The target is an LGFP repeat-containing protein from Mycolicibacter: MISSAVTTPAEESGAASSTEMTGADGKEYTVAGPILAKLDSLDAAAKQSLGEPTGAEQKNPDGGVYQQFDGGVIVHTTRSYVVWGKIRDKWNELGGSQGKLGYPTSDETTNADGTKQTTFEHGVVTWKDGDPEATVTEH

The starting binder is an antibody Fv, numbered sequentially along each chain: VH: QVQLQQSDAELVKPGASVKISCKASGYTFNYLQVHWVKQKPEQGLEWIGYINPYYGWIKYNEKFKGKATLTADKSSSTAYMQLNSLTSEDSAVYFCKMGEKGYWGQGTTLTVSS VL: DIVMTQSQKFMSTSLGNRVSVTCKASQNVKDGVAWFQQKPGQSPKTLIYSATKRNSGVPDRFTGSGSGTDFTLTINNVQSEDLAEYFCQQHSNKPVTFGGGTKLEIK

A model of the two together, with the target as the first chain:
Amino acid sequence: MISSAVTTPAEESGAASSTEMTGADGKEYTVAGPILAKLDSLDAAAKQSLGEPTGAEQKNPDGGVYQQFDGGVIVHTTRSYVVWGKIRDKWNELGGSQGKLGYPTSDETTNADGTKQTTFEHGVVTWKDGDPEATVTEH
Amino acid sequence: QVQLQQSDAELVKPGASVKISCKASGYTFNYLQVHWVKQKPEQGLEWIGYINPYYGWIKYNEKFKGKATLTADKSSSTAYMQLNSLTSEDSAVYFCKMGEKGYWGQGTTLTVSS
Amino acid sequence: DIVMTQSQKFMSTSLGNRVSVTCKASQNVKDGVAWFQQKPGQSPKTLIYSATKRNSGVPDRFTGSGSGTDFTLTINNVQSEDLAEYFCQQHSNKPVTFGGGTKLEIK
Repeated sequence: MISSAVTTPAEESGAASSTEMTGADGKEYTVAGPILAKLDSLDAAAKQSLGEPTGAEQKNPDGGVYQQFDGGVIVHTTRSYVVWGKIRDKWNELGGSQGKLGYPTSDETTNADGTKQTTFEHGVVTWKDGDPEATVTEH
Repeated sequence: QVQLQQSDAELVKPGASVKISCKASGYTFNYLQVHWVKQKPEQGLEWIGYINPYYGWIKYNEKFKGKATLTADKSSSTAYMQLNSLTSEDSAVYFCKMGEKGYWGQGTTLTVSS
Repeated sequence: DIVMTQSQKFMSTSLGNRVSVTCKASQNVKDGVAWFQQKPGQSPKTLIYSATKRNSGVPDRFTGSGSGTDFTLTINNVQSEDLAEYFCQQHSNKPVTFGGGTKLEIK
């Protein structure tokens, strides 16, 4: 029996809730909707790696939204993803969601060889532990 | 509105420890830093530190490291501050404060007397 | 540590007047400043946050201004219930630090 059609990741359901969160600068930032749902879905280690918000939610002209945190960004279009670390640095260098690679299409994963990987609309960014920069493969 | 209810006043002897509680009503406890502030008569306000229950992070003012221990219980929306090795210099009113907007508890008076 | 200086320890005014309480930071704290009102025997109450934003329930006669190092709390049309001590606080940098306070008297 195939039941894959009944599974929806919690972060995709989106919470209708909104809250104020303390940011690293001591200010309060509203975190809401799918971004809050994604944040709440992270395990404790991931939450600590992402850290506190550093700014308000931003909306791009194409309707995508994102919110910056100390350790990364949560981006939402139809689903929510975290981009962080060296992969985020490289993606930002290339213009982020509005640049060559476009929006993320996955969270960061670890490949069998231990490299970290995040997929984007127009490419893939990988990072091997210890390297000073991530590597881009455009499609 | 968020309200912070602190535990009752304490009268304790030097050398003892005390644990002051700060219970939040409402939805925001898990997402905001809870700060602790000391106020002595004629000496103004001193920041002790904060705990962020969402991340489990704690930051102390160096002046209070070793004196204060901050904890939180998310399930009861309660923050705690334990003060150790009490002396008369620890006699003060202690406030909890949540968030930038400063939802303040009513204060807990600590009197350290021999 | 960032020192927050309220140079006036006491101020006296009459009902209906305008009064300004000043606060200077020893370093740039951007807009990470709050103003509190404390009446005798009570806990502080946040009047202004983010230097200029009025907290919920605070009358329009209270306004905050400034950024960087120089901040002002202005009380227009002073009322008898404004008899209190006023503190500034910076929270842009740790440790969080408070001004020494300004006690407002109503003649």

At the site, heavy Tyr31, Leu32 and Gln33 lie along the target strand from Thr19 to Thr22, with Tyr31 also reaching target Asp40. Heavy Tyr54, Tyr55 and Trp57 cover the area around target Met21, Lys47 and Glu52. Heavy Glu100 meets target Glu28, and light Asp31 pairs with target Lys27. Every structure and every change in binding here is computed, and none has been checked by measurement.

Do heavy N52I and Y55K improve predicted binding, or are they a liability? They are a large liability. Asn52 originally hydrogen-bonds to target Glu52, and Tyr55 rests against target Met21, Lys47, Gly51 and Glu52. The variant cannot be placed reliably, so its contacts are unknown.

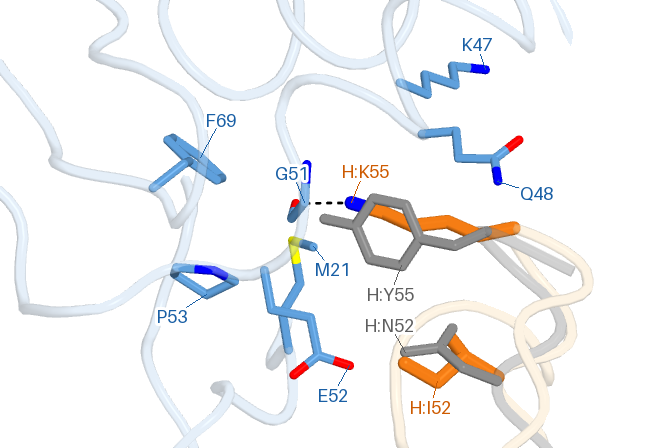
Heavy Y55K and N52I near target Met21, Lys47 and Glu52, with old side chains gray, new ones orange and target residues blue. Here and below, any dashes link polar atoms that lie close in one sampled model; the text goes by what most predictions agree on, which may be fewer bonds.

Are heavy Y31K and Y55R, with light D31N, expected to increase affinity? No; a large decrease is expected, and no dependable binding arrangement emerges. Both aromatic rings disappear, as does the charge that pairs with target Lys27. Any of these losses could matter.

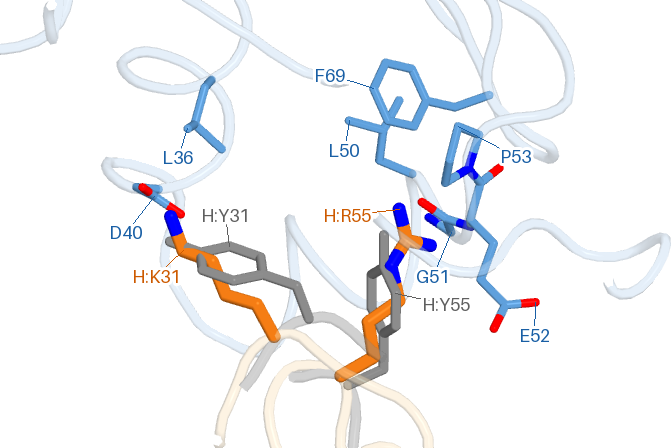
Heavy Y55R and Y31K, overlaid on the earlier pose, near target Leu36, Asp40 and Glu52.

Do heavy Y27V and G99D weaken or strengthen modelled binding? They weaken it greatly, leaving the pose uncertain. Tyr27 has no lasting target contact, while Gly99 grazes target Thr22 and Glu28. An aspartate there might repel Glu28, though losing Tyr27 could also disturb its loop.

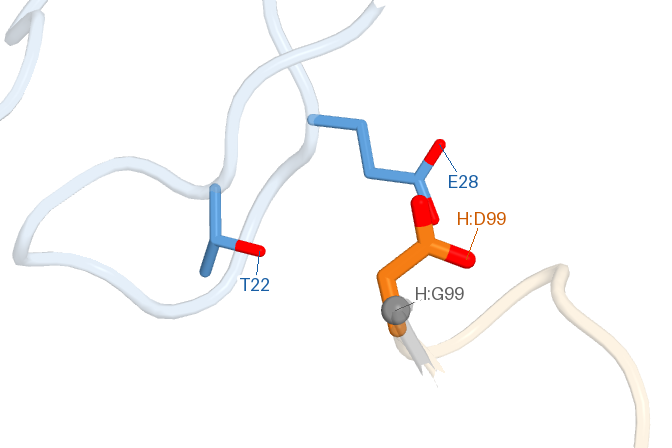
Heavy G99D, overlaid on the earlier pose, beside target Thr22 and Glu28.

Is heavy Y31R predicted to improve binding, or is it a liability? It improves binding and becomes the working design. Arginine keeps the tyrosine's packing against target Thr19, Met21 and Leu36, replaces the hydrogen bond to Asp40 with a salt bridge, and adds a backbone hydrogen bond to Glu20. Its long stem and charged tip appear to suit this partly greasy, partly acidic patch, although heavy Asn52 and Tyr54 lose contacts.

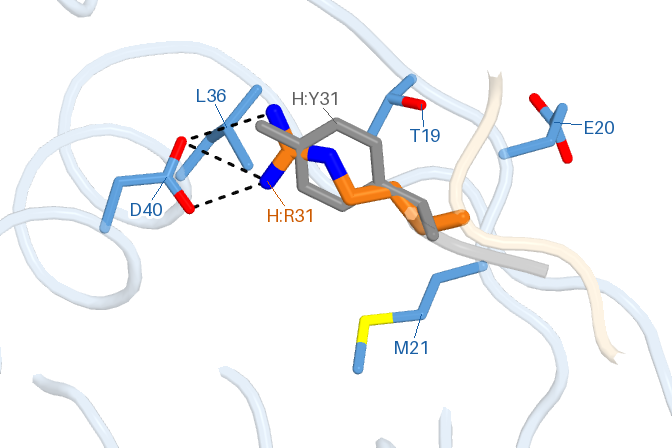
Heavy Y31R among target Thr19, Glu20, Met21, Leu36 and Asp40.

Should we expect higher affinity from heavy L32K and Q33E with light H91Q? No; a steep drop is expected. Lys32 gains a salt bridge to target Glu28 but loses the leucine's contact with Met21, while light Gln91 stays against target Gly26. Where Gln33 hydrogen-bonds to target Glu52, Glu33 brings like charges together, a plausible cost.

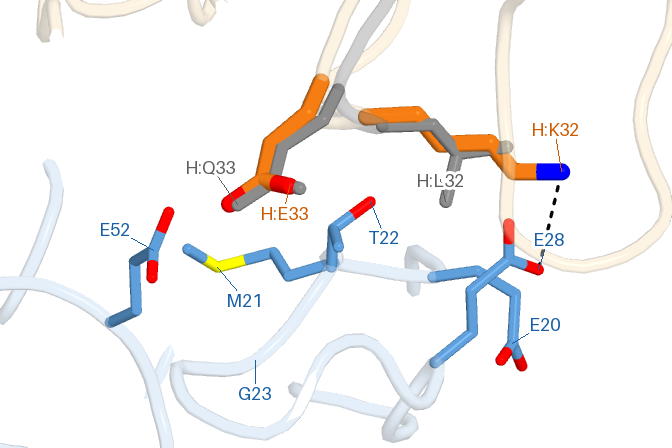
Heavy L32K and Q33E near target Met21, Thr22, Glu28 and Glu52.

Do heavy R31H, Y55F and G99R weaken or strengthen predicted binding? Neither; it holds about steady, and they are not kept. His31 gives up the salt bridge to target Asp40, and Phe55 loses a hydrogen bond to that residue while adding contact with Leu39. Arg99 forms salt bridges to target Glu20 and Glu28, which may offset the losses.

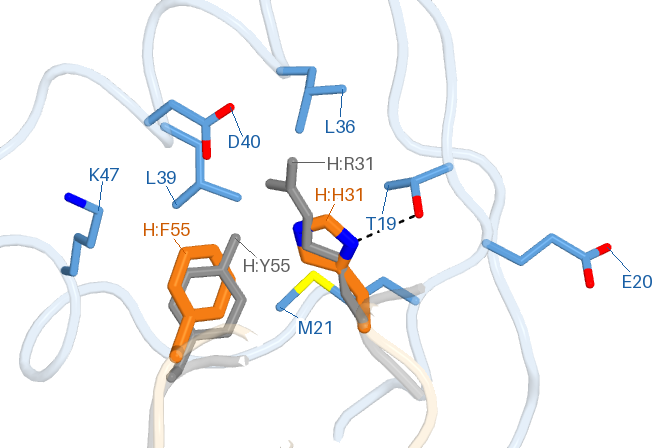
Heavy R31H and Y55F near target Thr19, Met21, Leu39 and Asp40.

Are light H91Y and S92T an improvement or a liability for modelled binding? Neither; they are roughly neutral, and the working design stands. Tyr91 still lies against target Gly26 but lacks the histidine's hydrogen bond to the Asp25 backbone, suggesting that bond is dispensable. Thr92, like serine, only brushes target Asp25.

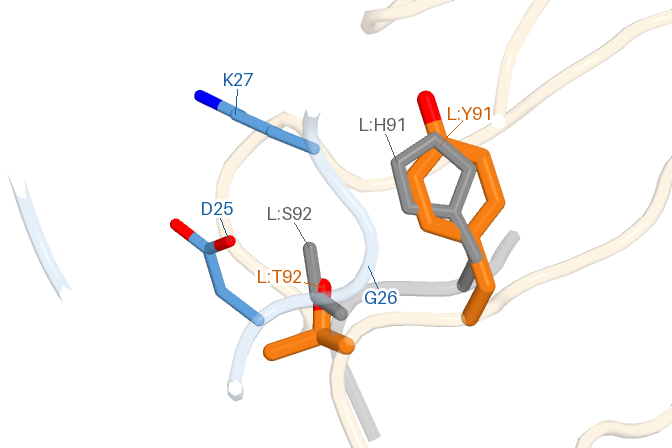
Light H91Y and S92T beside target Asp25, Gly26 and Lys27.

Are heavy N30I and L32F expected to raise affinity? No; a large fall is expected. The binder shifts: Ile30 meets target Ala16, and Phe32 retains the leucine's contact with target Glu20 but not with Met21 or Glu28. Heavy Arg31 also loses its packing against target Thr19 and Met21. The ring may be too bulky here, but its effect is not isolated.

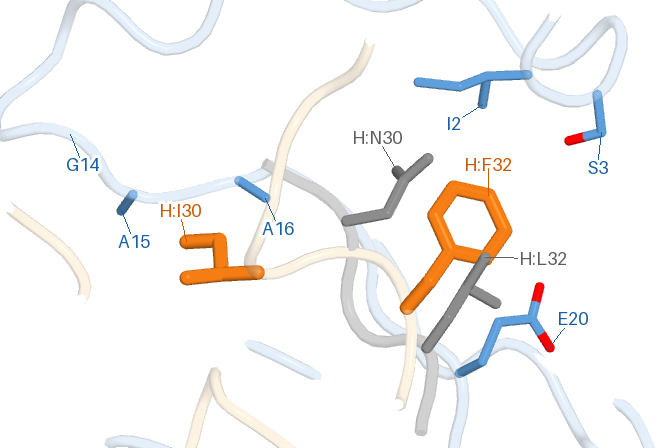
Heavy L32F and N30I near target Ala16 and Glu20, with the old binder overlaid on the new pose.

Does heavy Y55R weaken or strengthen computed binding? It weakens it sharply, and no reliable pose is found. In the working design, Tyr55 nestles against target Met21 and Lys47 and hydrogen-bonds to Asp40. Arginine probably fits that surface poorly and brings positive charge near Lys47. This lone substitution suggests that the earlier variants with a basic residue here suffer at least partly for the same reason.

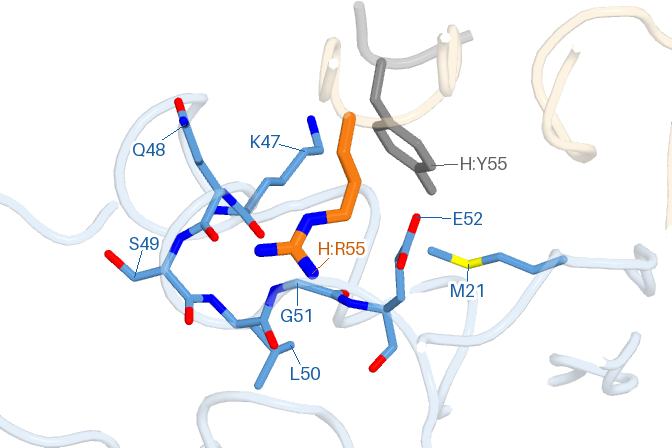
Heavy Y55R, overlaid on the earlier pose, near target Met21, Lys47 and Gln48.

Do heavy R31K, Y54H and Y55F improve predicted binding, or are they a liability? They are a serious liability. Lys31 preserves the arginine's packing but loses its backbone hydrogen bonds and its salt bridge to target Asp40. Phe55 also lets go of Asp40, although His54 gains a hydrogen bond to it. Since Phe55 also appears in a neutral variant, suspicion leans toward the other substitutions.

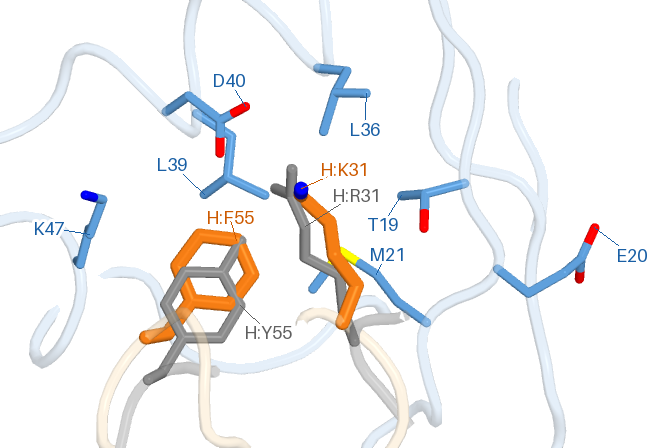
Heavy R31K and Y55F near target Met21, Leu36, Asp40 and Lys47.

Is affinity expected to rise with heavy Y54F and Y55W plus light S50G? No; a large decrease is expected. Phe54 remains peripheral, and light Gly50 loses a faint contact with target Lys27. Trp55 covers target Met21, Leu39 and Lys47 without bonding to Asp40, while heavy Trp57 loses its hold on target Met21 and Lys47. The larger ring may be displacing its neighbor.

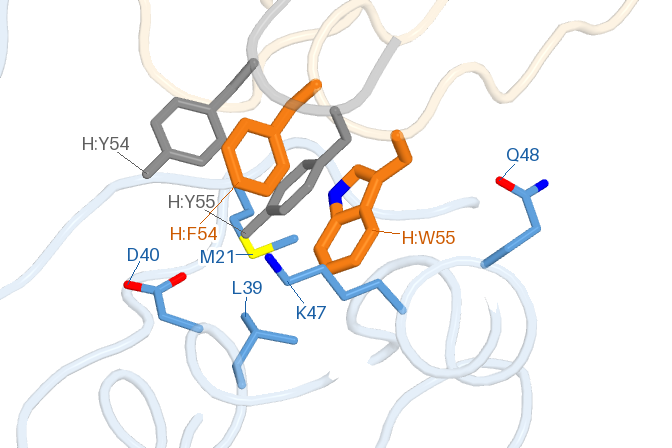
Heavy Y55W and Y54F near target Met21, Leu39, Asp40 and Lys47.

Do heavy Y27N and G56I, with light S92T, weaken or strengthen modelled binding? They strengthen it, and all enter the working design. Unlike glycine, Ile56 makes a backbone hydrogen bond to target Gln48, and heavy Tyr55 gains one too. Heavy Gln33 now bonds to the target Gly23 backbone, and heavy Tyr50 settles against target Glu52. Asn27 and light Thr92 have little or no target contact, so a reseated loop around Ile56 is a plausible but unproven explanation.

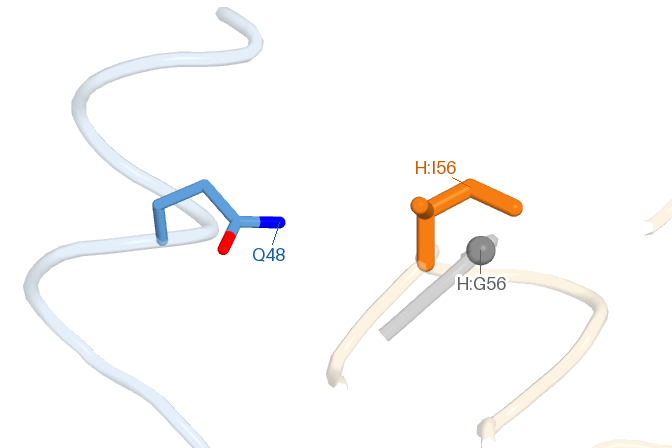
Heavy G56I beside target Gln48.

Are heavy L32P and light H91Y predicted to help binding, or are they a liability? They help, and both are carried forward. Pro32 only skims target Glu20, Thr22 and Glu28, giving up the leucine's packing, and heavy Arg31 loses its backbone bond to target Thr22. In return, heavy Phe29 and Asn30 gain hydrogen bonds to target Thr19 and Glu20, respectively. Light Tyr91 again keeps target Gly26 and drops Asp25, as in its neutral trial, hinting that the gain comes from proline reshaping the heavy loop.

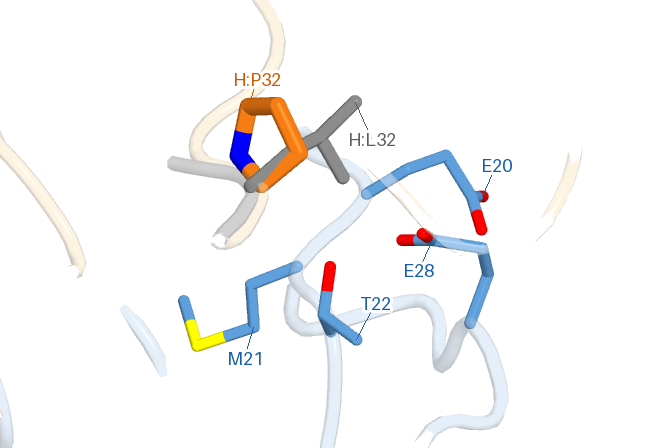
Heavy L32P near target Glu20, Met21, Thr22 and Glu28.

Are heavy E100S and light Y91R expected to increase affinity? No; a large loss is expected. Ser100 still bonds to target Glu28, but without the glutamate's hydrogen bonds involving backbone atoms, and light Arg91 hardly engages target Gly26. The binder moves, and heavy Phe29 and Asn30 lose their strand contacts. Neither substitution can be singled out.

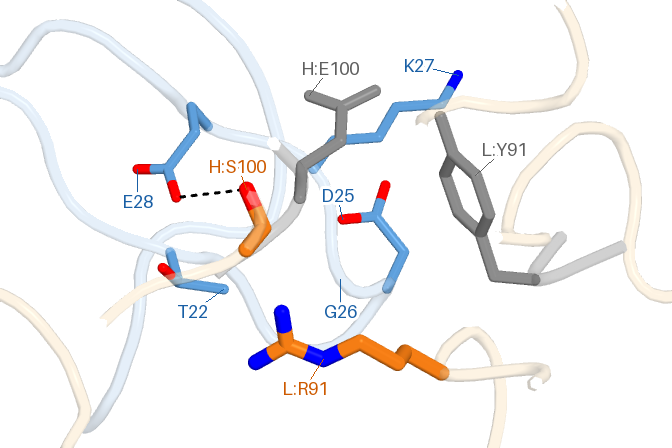
Heavy E100S and light Y91R near target Asp25, Gly26, Lys27 and Glu28.

Do heavy R31K and light S50M weaken or strengthen predicted binding? They weaken it greatly. Lys31 retains contact with target Thr19 but loses Met21, the Glu20 backbone bond and the Asp40 salt bridge. Light Met50 gives up only a glancing contact with target Lys27. Lysine is never tried alone, but positive charge by itself seems insufficient at heavy position 31.

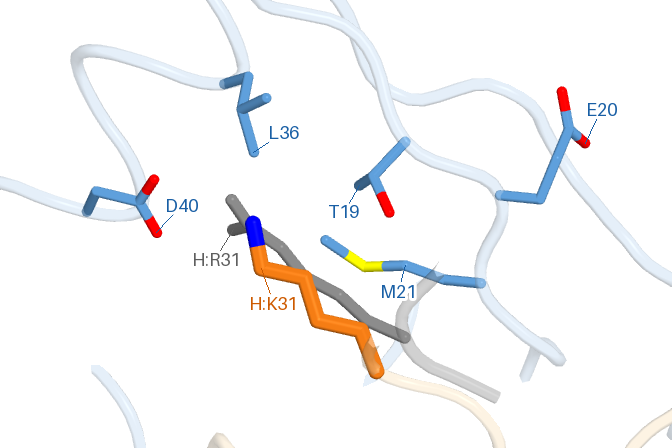
Heavy R31K among target Thr19, Glu20, Met21 and Asp40.

The best design overall, predicted to bind far better than the start, carries heavy Y27N, Y31R, L32P and G56I with light H91Y and S92T: VH: QVQLQQSDAELVKPGASVKISCKASGNTFNRPQVHWVKQKPEQGLEWIGYINPYYIWIKYNEKFKGKATLTADKSSSTAYMQLNSLTSEDSAVYFCKMGEKGYWGQGTTLTVSS VL: DIVMTQSQKFMSTSLGNRVSVTCKASQNVKDGVAWFQQKPGQSPKTLIYSATKRNSGVPDRFTGSGSGTDFTLTINNVQSEDLAEYFCQQYTNKPVTFGGGTKLEIK

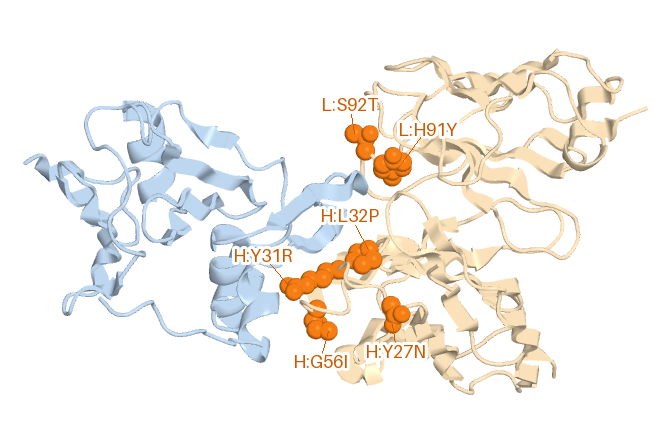
The whole final complex, with the target pale blue, the binder pale orange and side chains that differ from the start as orange spheres.

The predictions favor a binder that follows the target strand from Thr19 to Gly23 with hydrogen bonds. Heavy position 31 does best with arginine, lying across target Met21 and pairing with Asp40. Proline suits heavy 32, and a neutral glutamine at heavy 33 reaches target Thr22 and Glu52. The surface around target Met21, Leu39 and Lys47 favors aromatic rings, supplied by heavy Tyr55 and Trp57, while the backbone at heavy 55 and 56 bonds to target Gln48. Heavy Glu100 holds target Glu28, light Asp31 complements target Lys27, and either histidine or tyrosine at light 91 covers target Gly26.

The clearest thing to avoid is arginine at heavy 55. With less certainty, because they come only in combinations, the predictions also disfavor lysine at heavy 31 or 55, tryptophan at heavy 55, phenylalanine at heavy 32, and acidic residues at heavy 33 or 99, which face the target's glutamates.